Researcher: The target is a PIN domain-containing protein from Thermoprotei: MRRTSCKVLLDTSTLMLIYDGVDPIELIDDAMEAKCEYLVPEPVIDELIRLSTQGLGFKSKAARLALKYLSGKVSVISLKGKKFKTADDFIKEYVKLNPDVIVATLDEDLKNYLKKLGIRIITWWFSKRKFIEI

The starting design is a 67-residue minibinder: QSFRLPFAAILAAMELVGEGQLFDYIIRKLEEALAEARRRGLKTEEDREAYRRAERMLEEYKRRLRQ

Predicted starting complex, target first:
């Protein structure tokens, strides 16, 4: 039975790749061989907003590019009634409630946590410049 | 442990995105920030002017959405 349950959560580390010329939605669709639905946590958006005006460094530029890139392409997800100090804490709670989500991240600690829960993970393979499921 | 965003950051983000879920979220962030500032009080003239500017921008965006 075919399902359209290709829901991919993008974290900040994945979105920072946009500064390096990576189109994460296009390349994740390529890896999944499907047109997926893309989700971004509220705390990730908040982090991008804060970074976008912090100084003149590459992080600020990367955050502005990410916000522009995301426009019209993603759903913003929340956990109603809860506030989280970090995006990682949000993601860890979200996947318990939504175990069919695929998490796109480069963060090794988050990957290790998600593997223990059996959550599907897509990450960036730097030398091949493509996303792979691990 | 406040995750409050400064008005300038929120306004700058609104300039970067088009209509859609992300824009709607950023509008809600501006509304929340204005409400928080009103509740806490504004201490300097710079803070009061920043508040008024953000309030005018929010009103303008709301007017555009009604059209």
């Amino acid at each position: 039975m075919r399902r359209t349950s290709c829901k991919v959560l993008l974290d900040t580390s994945t979105l920072m790749l946009i500064y390096d010329g990576v189109d994460p939605i296009e390349l994740i669709d390529d890896a999944m061989e499907a047109k997926c639905e893309y989700l971004v946590p509220e705390p990730v958006i908040d982090e991008l907003i804060r970074l976008s005006t912090q100084g003149l460094g590459f992080k600020s530029k990367a955050a502005r590019l990410a916000l522009k890139y995301l426009s019209g392409k993603v759903s913003v997800i929340s956990l109603k009634g809860k506030k989280f100090k970090t995006a990682d804490d949000f993601i860890k709670e979200y996947v318990k409630l939504n175990p069919d989500v695929i998490v796109a991240t480069l963060d090794e600690d988050l990957k290790n946590y998600l593997k223990k829960l059996g959550i599907r993970i897509i990450t960036w393979w730097f030398s091949k410049r493509k996303f792979i499921e691990i | 442990q406040s995750f409050r965003l400064p008005f300038a950051a929120i306004l700058a983000a609104m300039e970067l995105v088009g209509e859609g879920q992300l824009f709607d979220y950023i509008i809600r962030k501006l509304e929340e920030a204005l409400a928080e500032a009103r509740r806490r009080g504004l201490k300097t003239e710079e803070d009061r002017e920043a508040y008024r500017r953000a309030e005018r921008m929010l009103e303008e965006y709301k007017r555009r959405l009604r059209q």

How does it sit?

Modeller: All structures and outcomes here are computed, not measured. On binder helix 1, L5, A9 and A13 gather around target I49, F3 reaches target F84 and K85, and L16 rests on target R64 and L67. The following loop passes target S71. On helix 2, Q21 meets a target strand, L22 and Y25 cover target I45, and Y25 and K29 both engage target D46.

Researcher: Is binding diminished by the binder substitutions P6G, A9T and V17Y?

Modeller: Yes, predicted binding is greatly diminished, with no reliable placement. A9 and V17 normally touch target I49 and L67 respectively, where larger side chains may not fit. P6 has no lasting contact.

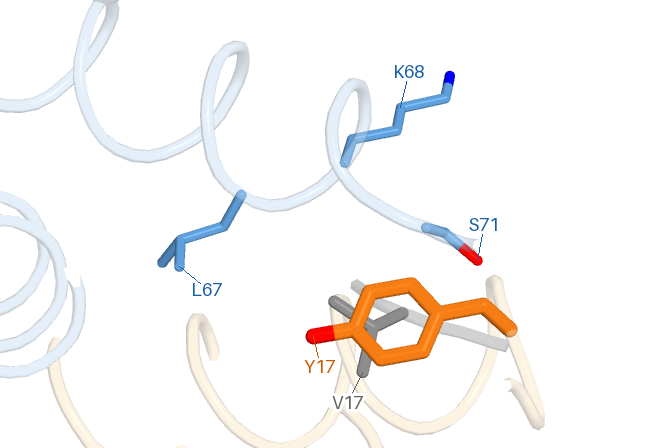
V17Y beside target L67, K68 and S71, with the old side chain gray, the new one orange and target residues blue. Throughout, dashed lines are the polar contacts of just the one model drawn; the description keeps to bonds found in a majority of the models.

Researcher: True or false: with L5F and Y25W, the binder no longer binds as well.

Modeller: True, it is predicted to bind far less well, and its position becomes uncertain. L5 lies against target D46, I49 and R50, while Y25 hydrogen-bonds to that same aspartate. Both substitutions add bulk, and tryptophan lacks tyrosine's hydroxyl.

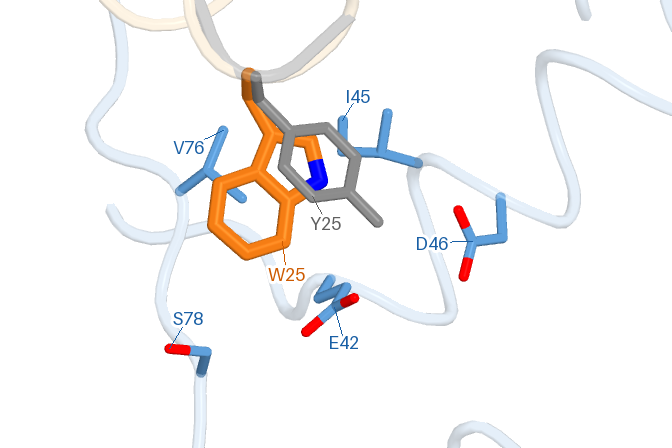
Y25W near target E42, I45, D46 and V76.

Researcher: Can L16S with L22I be regarded as beneficial?

Modeller: No, the pair is predicted to be detrimental. I22 keeps leucine's contacts with target I45 and L70 and adds target V74 and V76. S16, however, only grazes target R64 and L67, so lost nonpolar packing there is a plausible cause.

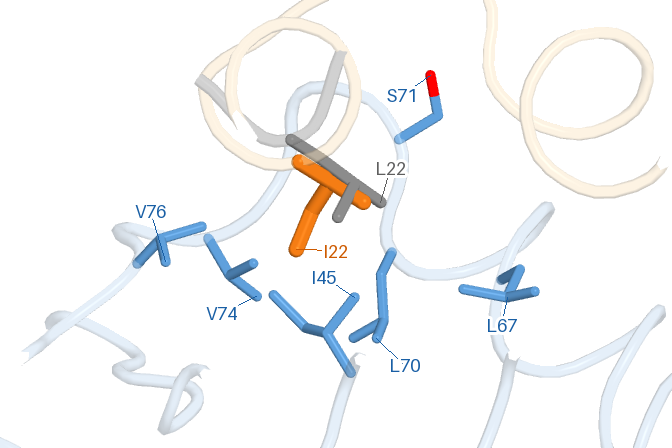
L22I among target I45, L70, V74 and V76.

Researcher: Any binding penalty from G18K and Q21E?

Modeller: None; it's a predicted bonus, and this becomes the working design. K18 keeps the backbone hydrogen bond to target S71. E21 still bonds to the backbone of target V76 and adds a hydrogen bond to target S75, whose hydroxyl suits a carboxylate. Binder E19 also gains backbone bonds to target S71 and G72. Either substitution could be responsible.

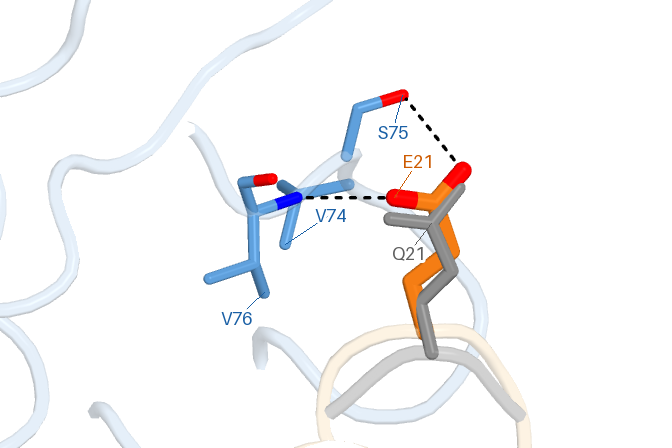
Q21E alongside target V74, S75 and V76.

Researcher: Is binding diminished when L22A and K29R are added?

Modeller: No, predicted binding is enhanced, and both are kept. A22 only brushes target I45, L70 and V76, which leucine rested against. R29 retains the salt bridge to target D46 and adds packing, while binder E32 pairs with target K83. Arginine's broad charged group may hold the aspartate better, or alanine may let the helix settle.

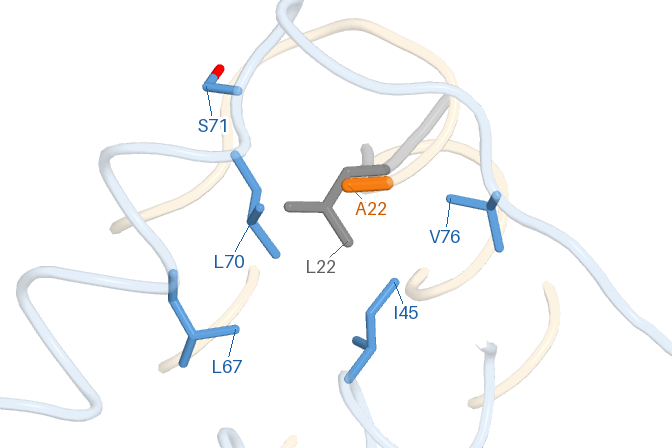
L22A facing target I45, L70 and V76.

Researcher: True or false: V17G with Y25H falls short of the working design.

Modeller: True, modelled binding is far weaker, with no dependable pose. Glycine removes the side chain lying on target L67 and S71, and histidine may be too short to replace tyrosine's bond to target D46.

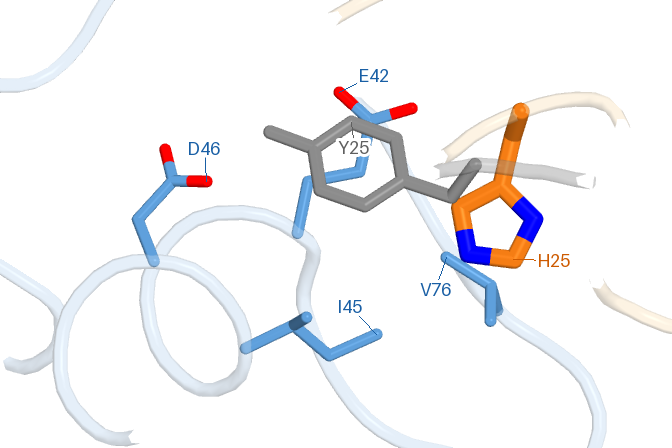
Y25H overlaid on the earlier pose, near target E42, I45 and D46.

Researcher: Are R4K and Y25N beneficial?

Modeller: No, they are strongly detrimental in the prediction, which finds no clear placement. R4 bonds to target R50 through backbone, which lysine could also do. That points toward losing Y25's ring over target I45.

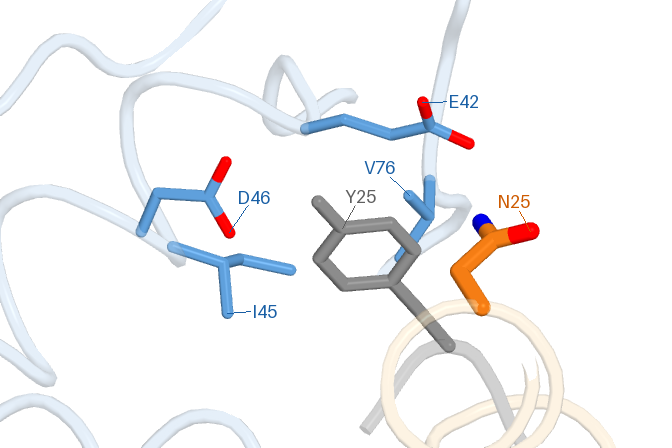
Y25N overlaid on the earlier pose, near target I45, D46 and V76.

Researcher: Any penalty from A9L, V17L and E21F?

Modeller: Yes, a large predicted penalty, and docking is uncertain. In the working design A9 touches target T53, and V17 target L67, so leucines may crowd both spots. Phenylalanine cannot reproduce E21's hydrogen bond to the backbone of target V76.

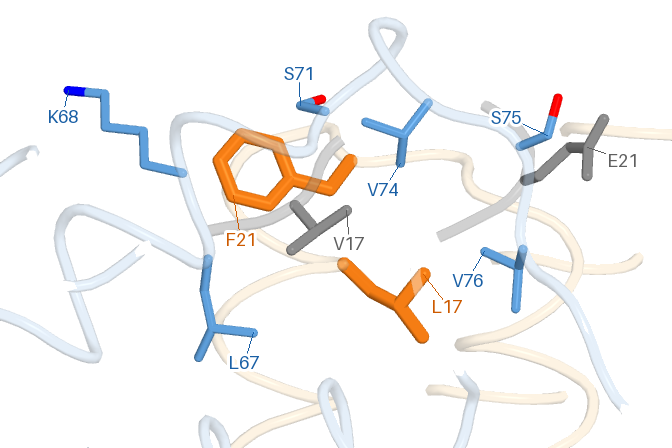
E21F and V17L overlaid on the earlier pose, near target L67, S71, S75 and V76.

Researcher: Is binding diminished with L5A and E19D?

Modeller: No, predicted binding is about the same, and the working design stays. A5 gives up leucine's contacts with target D46, I49 and R50. D19 loses the bond to target S71 but adds one to target G72. L5's packing seems dispensable, unless gains elsewhere compensate.

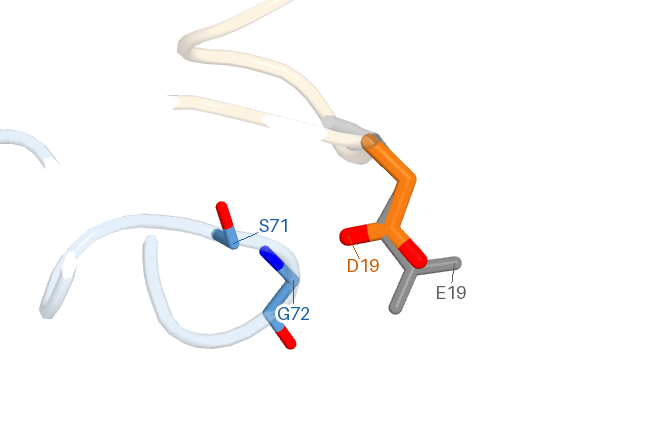
E19D beside target S71 and G72.

Researcher: True or false: E21G, A22N and E32K weaken binding.

Modeller: True, predicted binding is far weaker, and no clear pose emerges. Glycine removes the side chain that rests on target S75 and bonds to the backbone of target V76. Asparagine brings a polar group toward nonpolar target I45 and L70, and K32 would repel target K83, glutamate's salt-bridge partner. Any of these could contribute.

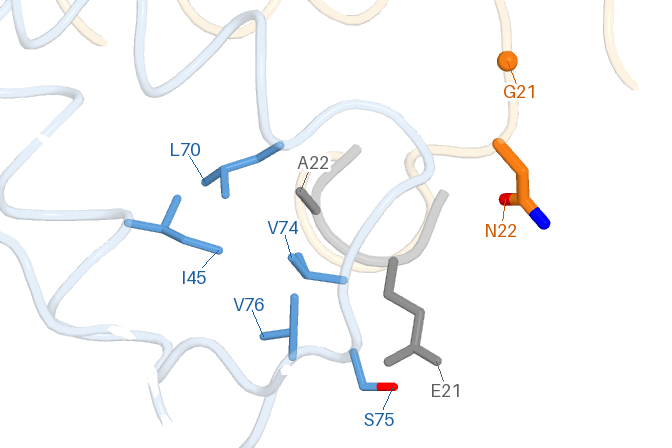
E21G and A22N overlaid on the earlier pose, near target I45, L70, S75 and V76.

Researcher: Can M14G, E19K and D24E be regarded as beneficial?

Modeller: Yes, together they are predicted to be beneficial, and all three join the working design. K19 preserves the backbone bonds to target S71 and G72 and also nestles against the latter. Binder positions 14 and 24 have no lasting contact before or after, so the contacts explain little of the gain.

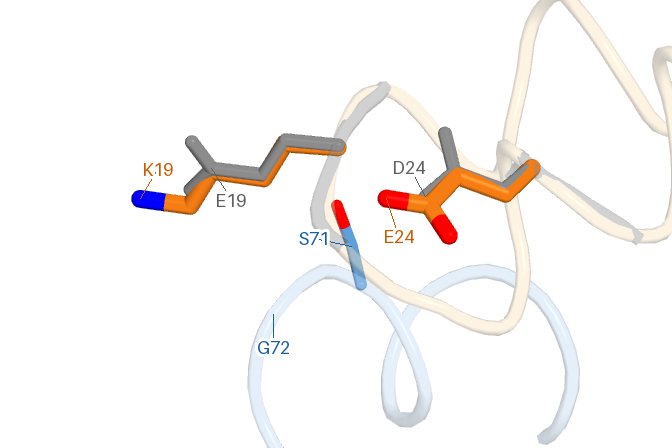
E19K and D24E, with target S71 and G72.

Researcher: Any penalty from R4Y and R66A?

Modeller: Yes, a large computed penalty. These positions, on binder helices 1 and 3, make no steady target contact in either version, so the contacts leave this round unexplained.

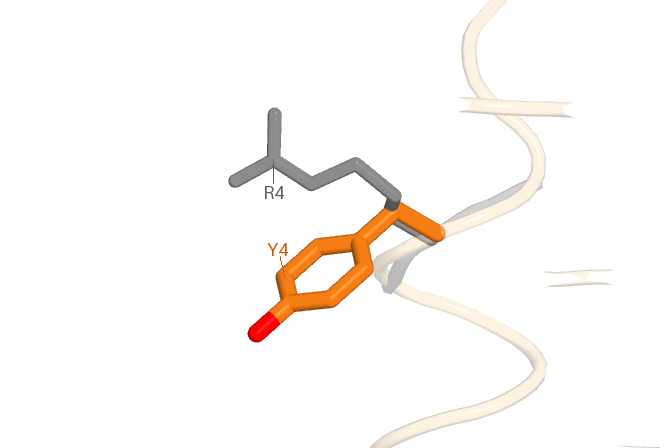
R4Y with the old binder overlaid on the new pose and no target residue nearby.

Researcher: Is binding diminished with F23L and E49R?

Modeller: Yes, predicted binding drops sharply, with no convincing pose. Neither F23 on binder helix 2 nor E49 on helix 3 steadily touches the target. An effect on the binder's own fold is possible, but only a guess.

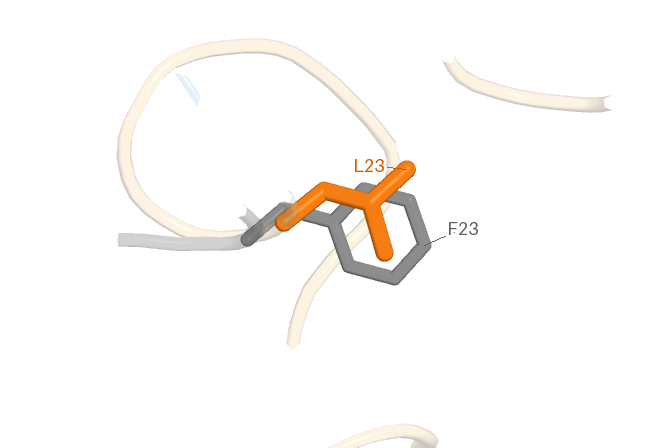
F23L overlaid on the earlier pose, with no target residue nearby.

Researcher: True or false: with A22S and Y25Q, it no longer binds as well.

Modeller: True, expected binding is much poorer and the placement unresolved. Serine puts a hydroxyl where alanine skims nonpolar target I45, L70 and V76. Glutamine can hydrogen-bond but lacks the ring spread over target E42, I45 and D46.

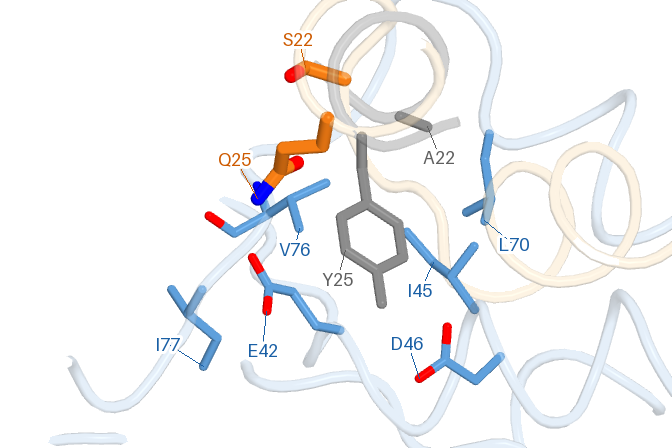
Y25Q and A22S overlaid on the earlier pose, near target I45, D46 and L70.

Researcher: Do G14M and G20E benefit engagement?

Modeller: No, they are predicted to harm it badly, leaving no settled pose. Earlier working designs carried M14, so suspicion falls on G20E. G20 lightly touches target G72, and the loop may need a backbone shape that glycine adopts easily.

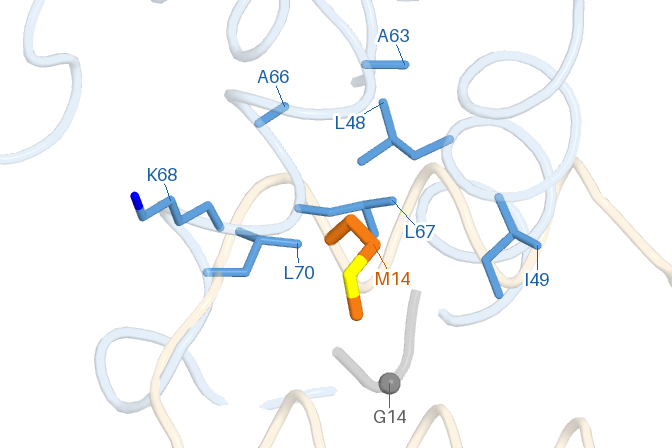
G14M overlaid on the earlier pose, near target I49, L67 and L70.

Researcher: Any penalty from Y25N and I26W?

Modeller: Yes, a heavy predicted one, without a reliable pose. Asparagine again removes the ring over target I45, and tryptophan may be too large where I26 just reaches target I49.

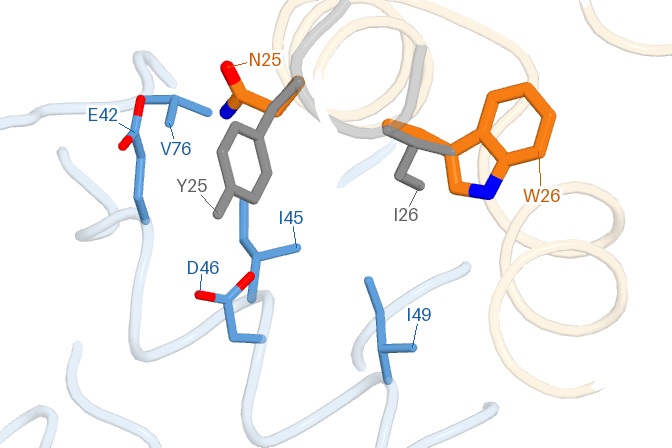
Y25N and I26W overlaid on the earlier pose, near target I45, D46 and I49.

Researcher: Is binding diminished with I10D and E32Y?

Modeller: Yes, predicted binding falls steeply, and the binder sits differently. I10's light touch on target I49 disappears, while binder position 32 now has no steady contact either way. A charge at nonpolar position 10 may disturb helix 1.

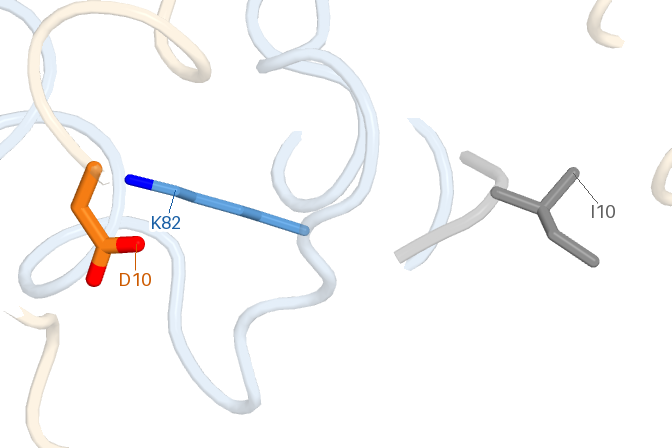
I10D with target K82, the old binder overlaid on the new pose.

Researcher: True or false: Y25F with E32V binds less well.

Modeller: True, far less well in the prediction, with no trustworthy placement. Phenylalanine keeps the ring but cannot hydrogen-bond to target D46. Since E32 has no steady contact, the hydroxyl looks important, though both other rounds changing E32 also fare badly.

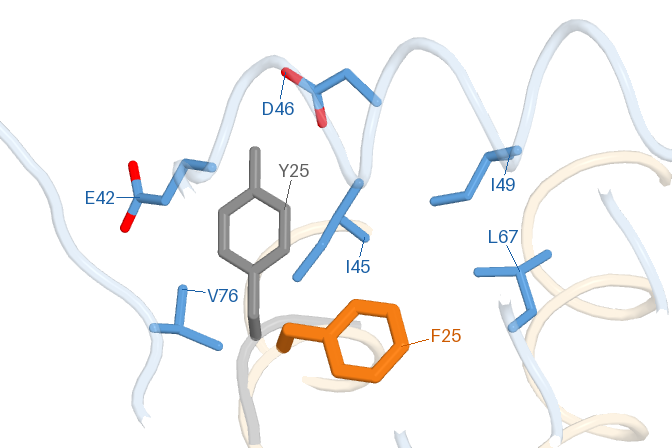
Y25F overlaid on the earlier pose, near target E42, I45 and D46.

Researcher: Can I10F and V17T be regarded as beneficial?

Modeller: No, they are modelled as very detrimental, and the pose changes. T17 loses valine's contacts with target L67 and S71, and F10 loses the brush with target I49. Threonine resembles valine in shape, so its polarity may matter, as may phenylalanine's bulk.

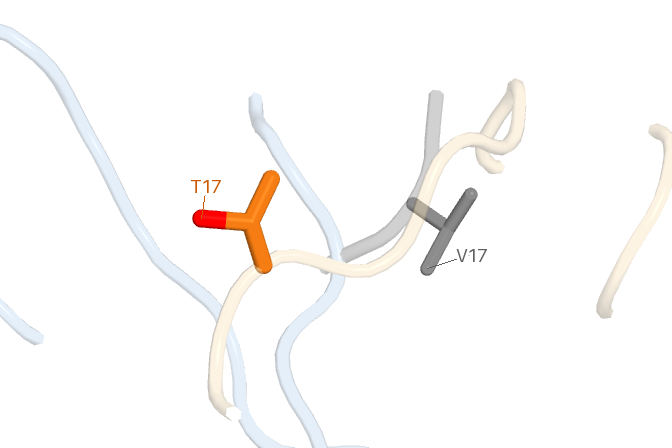
V17T with the old binder overlaid on the new pose and no target residue nearby.

Researcher: Which design is best overall?

Modeller: The one carrying M14G, G18K, E19K, Q21E, L22A, D24E and K29R, predicted to bind far better than the start, with a confident interface: QSFRLPFAAILAAGELVKKGEAFEYIIRRLEEALAEARRRGLKTEEDREAYRRAERMLEEYKRRLRQ

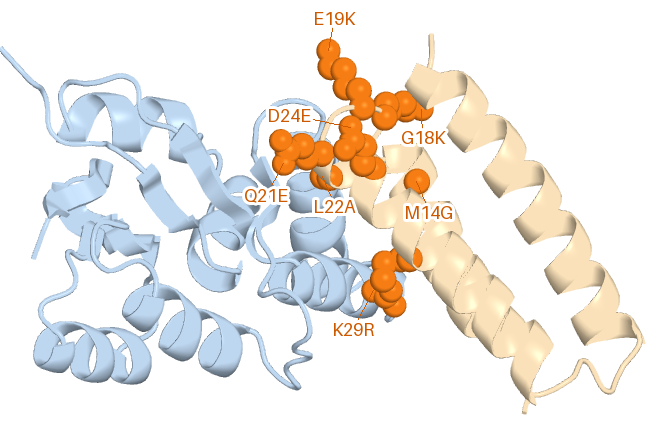
The final complex, with the target pale blue, the binder pale orange and side chains that differ from the start as orange spheres.

Researcher: What does this target want from a binder?

Modeller: The predictions favor tyrosine at binder position 25, covering target I45 and hydrogen-bonding to target D46, with binder R28 and R29 forming salt bridges to target E42 and D46 respectively. They favor nonpolar A13, L16 and V17 against target I49 and L67, a loop whose backbone bonds to target S71 and G72, and glutamate at 21 reaching the backbone of target V76. Alanine suffices at 22.

They disfavor replacing binder Y25 or V17, putting polar side chains at 16 or 22, and disturbing I10 or G20. Every round combines substitutions, so each of these preferences remains an inference.